The target is a Fis family transcriptional regulator from Burkholderia ubonensis.

Target sequence, possibly a single domain of the protein: MRKNPFGGRRPLTKTQLLPLPTDYVRRLSLKHHLALAVLRDGRGDVDSLSTLLNVVALAYQLDAAETGPADSARFRCAKQALEACVARAERGEPFTLTVAERAAIAPVLVHHDAQLARVPSHRYLEALERVAVRNVF

Starting minibinder sequence: EEEEEEEFSSSSFFRLILRQFGLIRELAEHGKRKAVIKVLRRLIHAAKRTKGPKKKFISLLIKIMKIYFRLFDDDDDDREDLERLLEELEDD

Structure prediction before any mutation:
Amino acid sequence: MRKNPFGGRRPLTKTQLLPLPTDYVRRLSLKHHLALAVLRDGRGDVDSLSTLLNVVALAYQLDAAETGPADSARFRCAKQALEACVARAERGEPFTLTVAERAAIAPVLVHHDAQLARVPSHRYLEALERVAVRNVF
Amino acid sequence: EEEEEEEFSSSSFFRLILRQFGLIRELAEHGKRKAVIKVLRRLIHAAKRTKGPKKKFISLLIKIMKIYFRLFDDDDDDREDLERLLEELEDD
Repeated sequence: MRKNPFGGRRPLTKTQLLPLPTDYVRRLSLKHHLALAVLRDGRGDVDSLSTLLNVVALAYQLDAAETGPADSARFRCAKQALEACVARAERGEPFTLTVAERAAIAPVLVHHDAQLARVPSHRYLEALERVAVRNVF
Repeated sequence: EEEEEEEFSSSSFFRLILRQFGLIRELAEHGKRKAVIKVLRRLIHAAKRTKGPKKKFISLLIKIMKIYFRLFDDDDDDREDLERLLEELEDD
């Protein structure tokens, strides 16, 4: 009787172990920083606000997987700023961030740029799925 | 802790849509079809459980669903199931 030649998890492919493609990282970073800029200028929309909510959640998950729960205060402050904007948008107010709210969010975007530059593709995808499917933040 | 599924307020539903909108886009770009389907079902389920005004938020959900229905073949059972569930929402 032949035993299963794969004793457990399948090995990751070479591409999955590599960092994210440089052009993809640039596109993501541009998208994130543009979302902050349009919300600063009062030209934001659902897509802009969604982008920032997801970046903060994803940055938290990538940090948690790498180093544990350090810097949780930074992510909480950014989340609170975004939720204040969501509350205003829910009331029909413009999609806008105050100066203080932008100041709370911007460092997370910069931190996430560094994460994107070094994270293996498979870890990025796992974190993305965790945020989306498990609703962890 | 027990987390029971609670009825959704309009605020909670709006916030769920906001969180899921861009994530669905990225998951779809990476070919994560099962994850996209799971998120779409979660959004529809949350919409059904939402009390209070929700028509504008359902309009957002419909836009999201239309963008990603192209991931399915015309005769895909998952697509048909999602479309049926969405039509039930519109009748409310």

All structures and binding effects described here are computed, and however plausible, none has been measured.

## Variant 1: G22D/E26I

G22D/E26I comes out ahead of the starting design in the prediction. In binder helix 1, Gly22 offers only a backbone hydrogen bond to target Ser50. Asp22 keeps it, packs against target Ser50 and Thr51, hydrogen-bonds to Asn54 and forms a salt bridge with Lys31. These gains probably outweigh its closeness to the negative charge of target Asp47.

Binder Ile26 still rests on target Leu128 but gives up the glutamate's hydrogen bond to Tyr124. The mutations are not separated here, and both pass into the new parent.

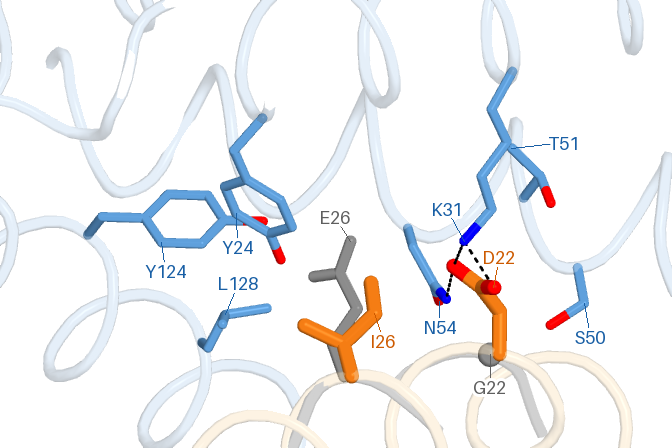
G22D/E26I near target Lys31, Asn54 and Leu128, with old side chains gray, new ones orange and target residues blue. Here and below, any dashes link polar atoms that lie close in one sampled model; the text goes by what most predictions agree on, which may be fewer bonds.

## Variant 2: R15E/L23N/K56W

Predicted affinity is about unchanged by R15E/L23N/K56W, so the parent stays. Binder Glu15 turns a salt bridge with target Glu83 into a like-charge pairing. Binder Asn23 loses the leucine's contact with target Val131 but hydrogen-bonds to Asn54 and the Leu128 backbone. From binder helix 3, Trp56 newly reaches target Val46. The gains and losses may cancel.

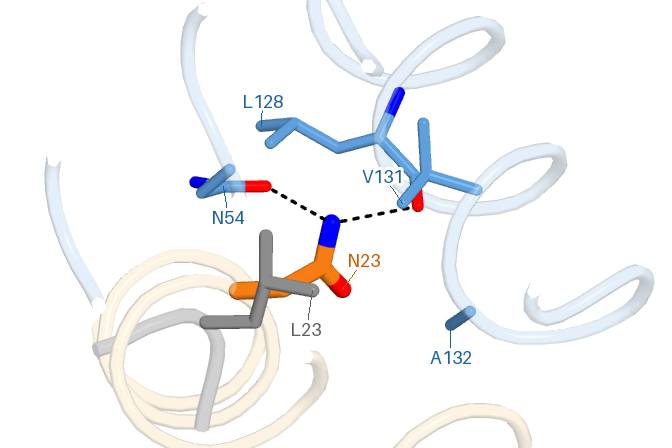
L23N among target Asn54, Leu128, Val131 and Ala132.

## Variant 3: R19V/D22L

R19V/D22L is expected to reduce affinity sharply, and the binder can no longer be placed reliably on the target. In the parent, Arg19 only grazes the target, whereas Asp22 pairs with target Lys31 and Asn54. Leucine is similar in shape to aspartate but cannot make those polar side-chain bonds, so it is the likelier cause.

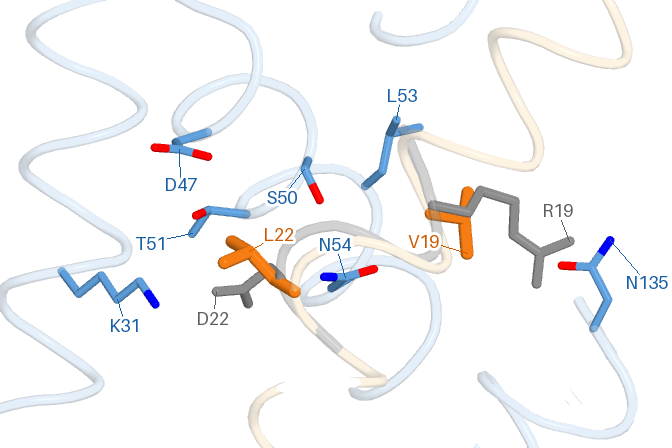
D22L and R19V near target Lys31, Ser50 and Asn54.

## Variant 4: Q20K

Q20K is expected to enhance affinity and is carried forward. Binder Gln20 hydrogen-bonds to the backbone of target Ala132, while Lys20 reaches the backbone of Val131 as well. These target residues lie near the end of a helix, where exposed carbonyl oxygens plausibly suit a positive amino group. Binder Phe21 also gains contact with target Ser50.

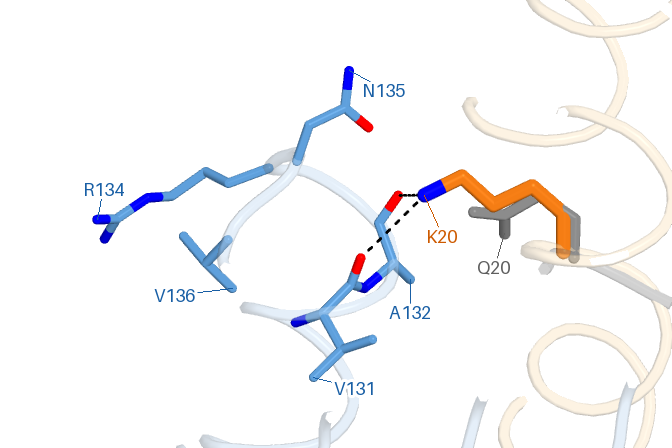
Q20K beside target Val131, Ala132 and Arg134.

## Variant 5: F14W/L23M/E29I

With F14W/L23M/E29I, the design falls far behind the parent in the prediction. Binder Trp14 extends its contacts from target Glu90 to Val46 and Val86, and binder Met23 adds target Leu128 to the leucine's partners. Binder Ile29 loses only faint contact with target Tyr24 and Arg27. The contacts do not explain the drop, although the new side chains may fit with some strain.

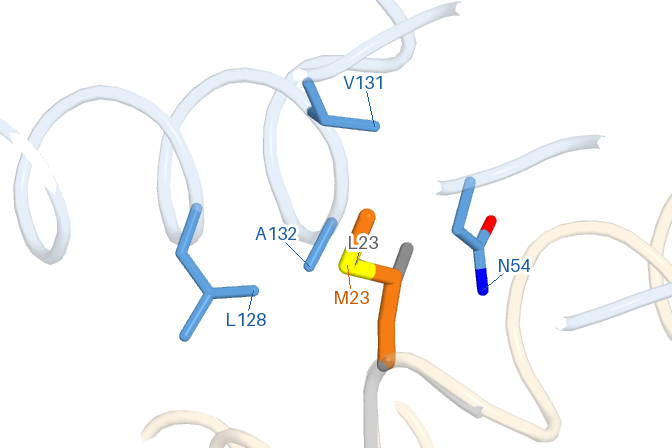
L23M with target Asn54, Leu128, Val131 and Ala132.

## Variant 6: K54S

K54S comes out behind in the prediction. This binder loop position has no lasting contact with the target as either lysine or serine. Elsewhere, binder Lys20 gains a hydrogen bond to the backbone of target Arg134, so the interface offers no clear reason for the result.

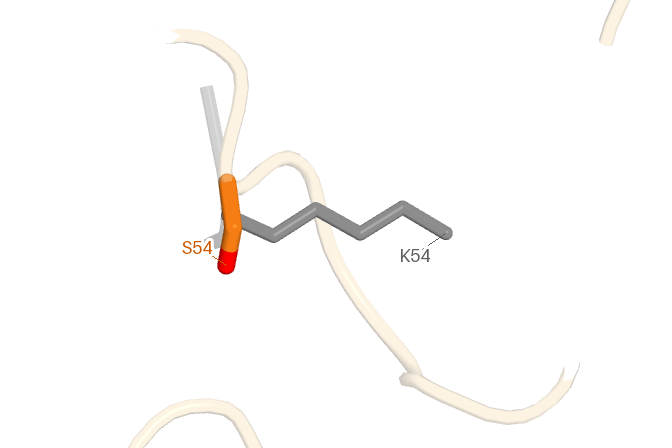
K54S, with no target residue near enough to draw.

## Variant 7: K20T/L23F

A large reduction in affinity is expected from K20T/L23F. Binder Thr20, probably too short, loses the lysine's bonds to the backbone of target Val131 and Ala132. Binder Phe23 keeps the leucine's partners and adds target Leu128, while binder Val39 loses touch with target Ala132. The missing bonds, the bulky ring or both could be responsible.

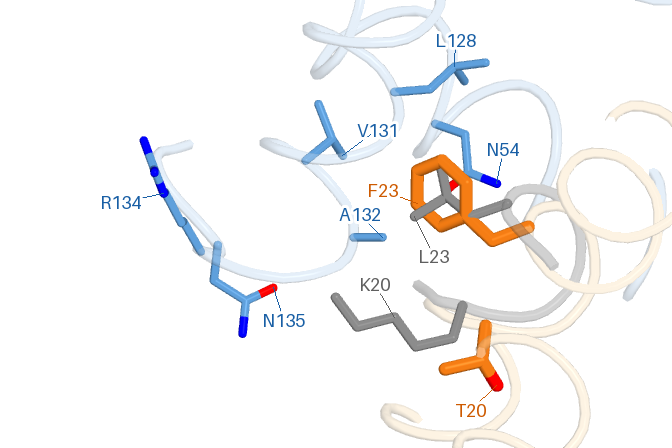
L23F and K20T near target Leu128, Val131 and Ala132.

## Variant 8: L18Y/D22P/L27E

The prediction puts L18Y/D22P/L27E far behind, with no dependable bound structure. The parent's contacts suggest several causes. Binder Pro22 removes the carboxylate that pairs with target Lys31 and may kink helix 1. Binder Tyr18 brings a large ring to where leucine meets target Val46, Leu49 and Val86, and binder Glu27 would put a negative charge beside target Glu129.

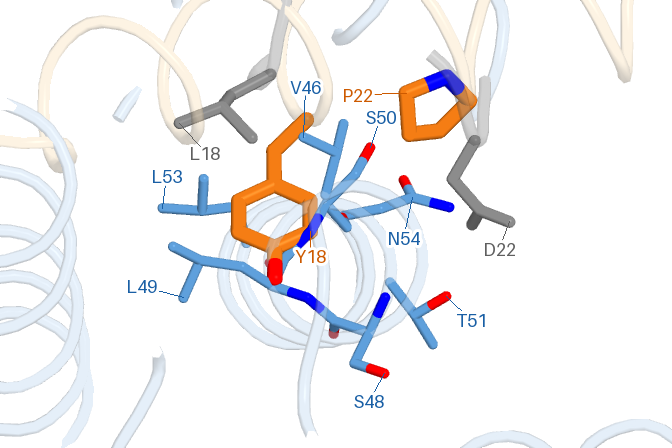
L18Y and D22P laid onto the parent's pose, near target Val46, Ser50 and Asn54.

## Variant 9: R19E/I26L/A35V

R19E/I26L/A35V comes out ahead in the prediction and becomes the parent. In binder helix 2, Val35 reaches target Glu129, with which the smaller alanine has no steady contact. Binder Leu26 keeps the packing against target Leu128, and leucine generally suits a helix better than isoleucine. Binder position 19 stays peripheral, now brushing target Leu53 instead of Asn135.

Better packing or a steadier helix may offset a lost salt bridge between binder Arg15 and target Glu90, but no single mutation can be credited.

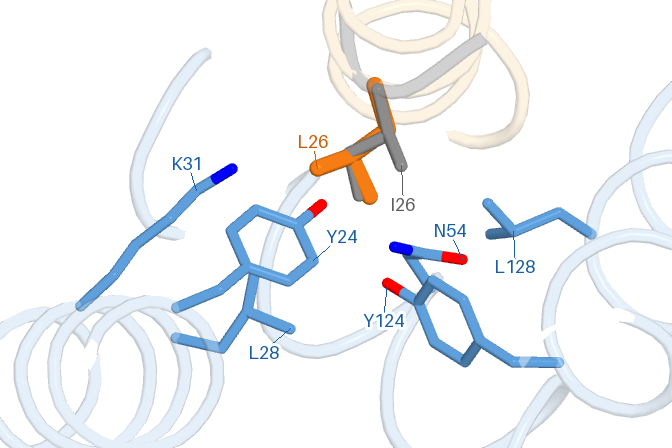
I26L near target Leu28, Tyr124 and Leu128.

## Variant 10: D22G

On its own, D22G is expected to reduce affinity greatly, and the binder's placement becomes uncertain. Glycine removes the side chain that engages target Lys31, Thr51 and Asn54, and it also tends to loosen helices. Although the starting design docks with Gly22, this reversion shows how heavily the parent's prediction depends on Asp22.

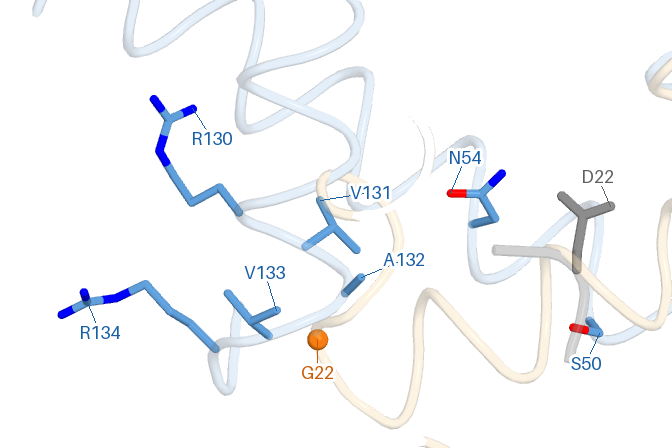
D22G laid onto the parent's pose, with target Ser50, Asn54 and Val131.

## Variant 11: K20R/L26F/E29A

K20R/L26F/E29A lands far behind in the prediction. Binder Arg20 keeps the charge and the bond to the target Ala132 backbone but loses the bond to Val131. Binder Phe26 spreads onto target Leu28 and Lys31, possibly crowding binder Asp22, which stops packing against target Asn54. Binder Ala29 gives up only a light touch on target Tyr24.

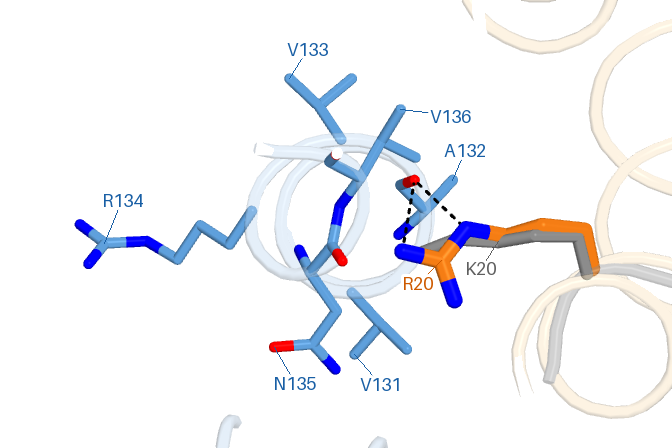
K20R beside target Val131, Ala132 and Val133.

## Variant 12: L18I/L26H/K32Y

Lower affinity is expected for L18I/L26H/K32Y. Binder Ile18 leaves target Val86 for Leu49, Ser50 and Leu53, while binder His26 adds hydrogen bonds to target Tyr24 and Tyr124. In a binder loop, Tyr32 replaces the salt bridge to target Glu129 with simple packing. Binder Asp22 again loses its packing on target Asn54. The new contacts apparently fail to repay the losses.

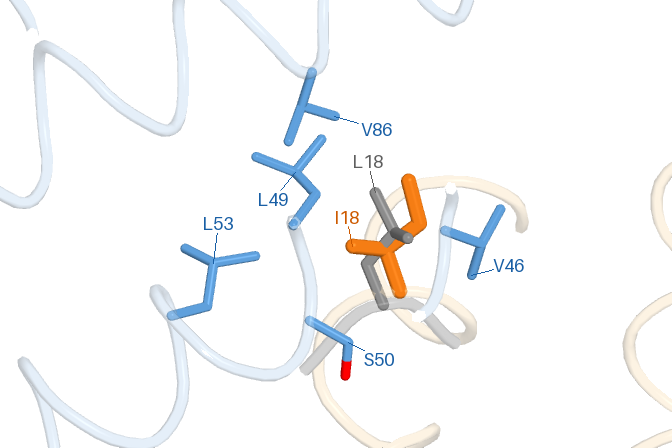
L18I among target Val46, Leu49, Leu53 and Val86.

## Variant 13: L18G/D22E/L23H

L18G/D22E/L23H trails far behind the parent in the prediction and yields no trustworthy pose. Binder Gly18 has no side chain to cover target Val46 and Val86, and binder His23 would bring a polar ring to target Val131 and Ala132. Binder Glu22 retains its charge but may be too long for the aspartate's site. Any of these could contribute.

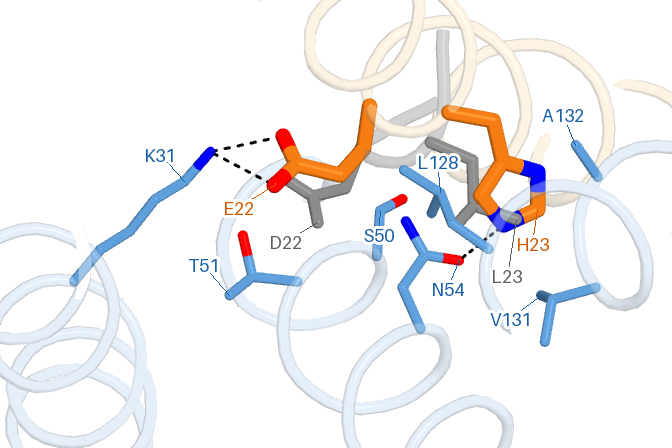
D22E and L23H near target Lys31, Asn54 and Val131.

## Variant 14: E3A/L18F/R25L

E3A/L18F/R25L is expected to reduce affinity. Binder Phe18 keeps target Val46 and Val86 and adds Leu49 and Phe95. Binder Leu25 loses the salt bridge to target Asp47, though it also removes a like charge near Lys31. Binder position 3 stays off the interface. The lost bridge or the ring's bulk may be the cost, as may binder Glu19 now lying near target Glu83.

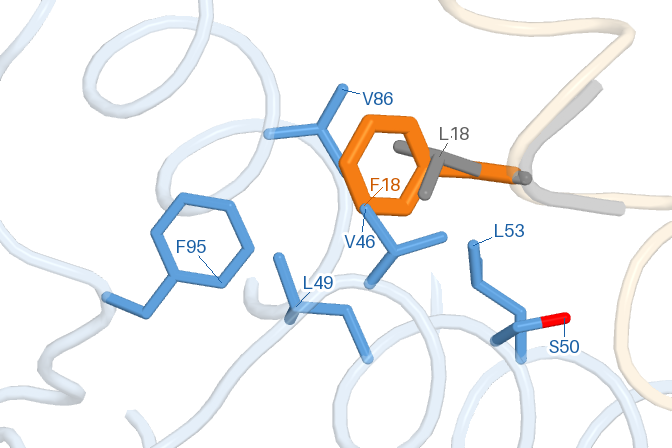
L18F with target Val46, Leu49, Val86 and Phe95.

## Variant 15: E3D

E3D comes out about level in the prediction and is not kept. Neither acid engages the target from this binder loop, and the charge is preserved, so little effect is unsurprising. A new contact between binder Leu18 and target Leu49 brings no evident benefit.

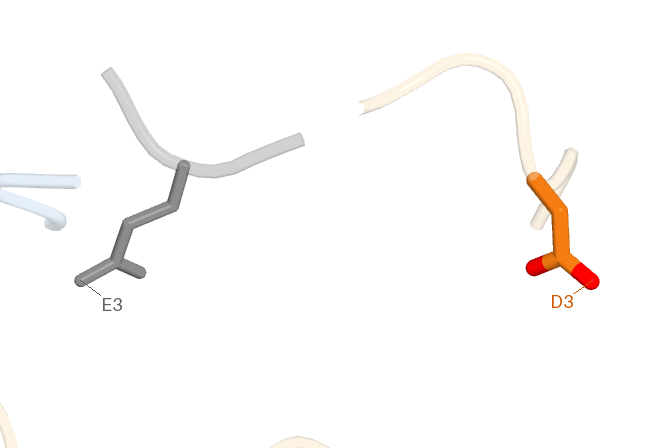
E3D, with the parent laid onto the new pose and no target residue close enough to show.

## Variant 16: R15K/L18M/L60K

The prediction places R15K/L18M/L60K behind the parent. Binder Lys15 trades packing on target Val86 for a salt bridge with Glu83, which binder Glu19 also approaches. Binder Met18 keeps the leucine's contacts and adds target Leu49. In binder helix 3, Lys60 loses contact with target Val46. Thinner cover over the target's nonpolar valines is a plausible cause.

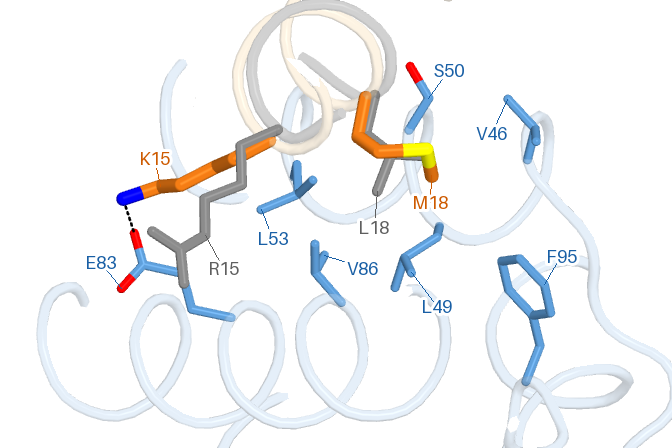
L18M and R15K near target Val46, Glu83 and Val86.

## Variant 17: E3L/F14L/R25E

Affinity is expected to fall with E3L/F14L/R25E. Binder Phe14 lies across target Val86, Ala89 and Glu90, whereas the smaller leucine reaches only Glu90. The charge reversal at binder position 25 moves its salt bridge from target Asp47 to Lys31, where it may compete with binder Asp22. Binder Leu3 remains clear of the target. New salt bridges from binder Arg15 and Glu29 to target Glu83 and Arg27, respectively, seem not to compensate.

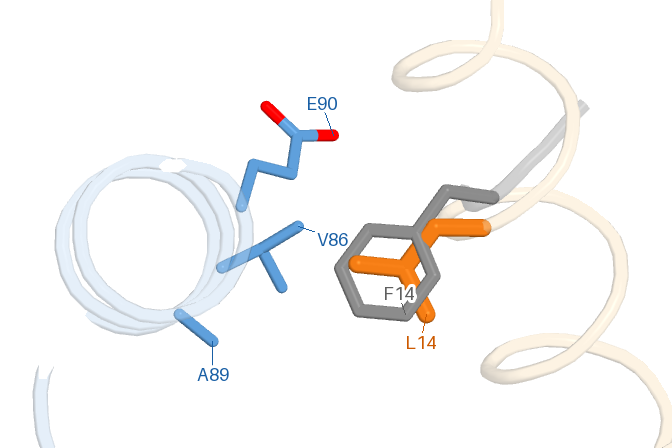
F14L facing target Val86, Ala89 and Glu90.

## Variant 18: L16R

L16R ends up behind in the prediction. Neither residue at this position in binder helix 1 contacts the target steadily. Binder Arg15 and Leu18 gain contacts with target Glu83 and Leu49, respectively, which does not explain the decline. The leucine may instead support the binder's own fold.

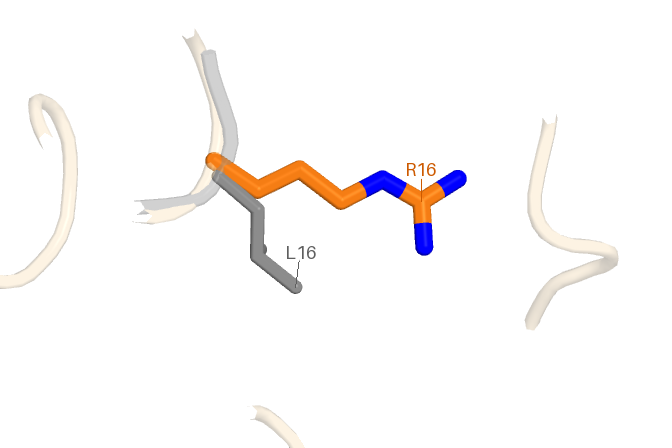
L16R, with no target residue within drawing range.

## Variant 19: L18I/F21I/L27K

L18I/F21I/L27K is expected to reduce affinity steeply, and no reliable complex emerges. Each mutation alters a packing residue of the parent: Leu18 on target Val46 and Val86, Phe21 on target Val46, Asp47 and Ser50, and Leu27 on target Leu128 and Glu129. Beta-branched isoleucines may fit poorly and weaken the helix, while lysine puts a charge into a partly nonpolar contact.

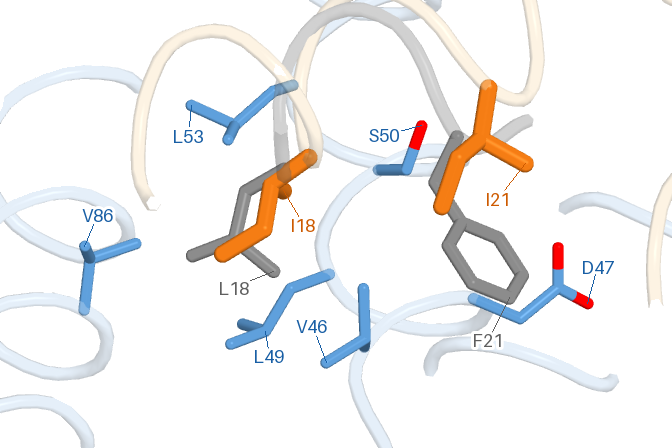
L18I and F21I near target Val46, Asp47, Ser50 and Val86.

## The final design

Variant 9 is the best overall and comes out far ahead of the starting design in the prediction, with a confidently modelled interface. Relative to the start, it carries R19E/Q20K/G22D/E26L/A35V.

Final sequence: EEEEEEEFSSSSFFRLILEKFDLIRLLAEHGKRKVVIKVLRRLIHAAKRTKGPKKKFISLLIKIMKIYFRLFDDDDDDREDLERLLEELEDD

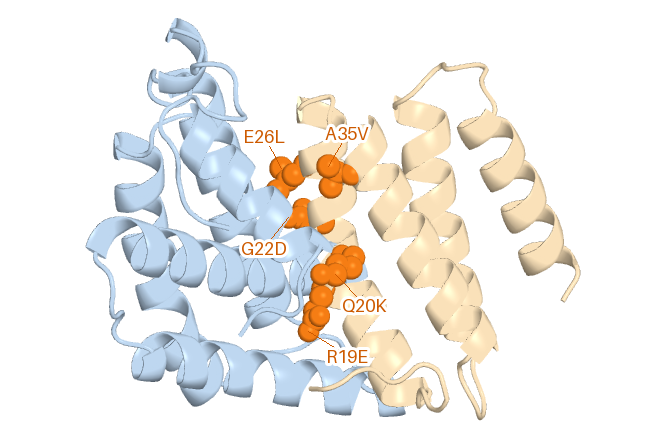
The final complex, with the target pale blue, the binder pale orange and side chains that differ from the start as orange spheres.

## What the target wants

The predictions favor a binder helix with a polar center and nonpolar flanks. Binder Asp22 supplies the short acid that meets target Lys31 and Asn54, and binder Lys20 supplies an amino group for the backbone of target Val131 and Ala132. Single mutations support both choices.

Evidence for the flanks comes from combined mutations and is less certain. On one side, the favored binder has aromatic Phe14 and Phe21, with Leu18 and Leu60, over the surface around target Val46 and Val86. On the other, its Leu23, Leu26, Leu27 and Val35 cover the target helix from Leu128 to Ala132. Binder Arg25 and Lys32 provide positive partners for target Asp47 and Glu129.

The predictions argue against replacing binder Asp22 or Lys20, and against larger rings at binder positions 14, 18, 23 and 26, where variants fall behind even when they gain contacts. They also favor keeping binder Leu16 and Lys54, although neither makes steady contact with the target.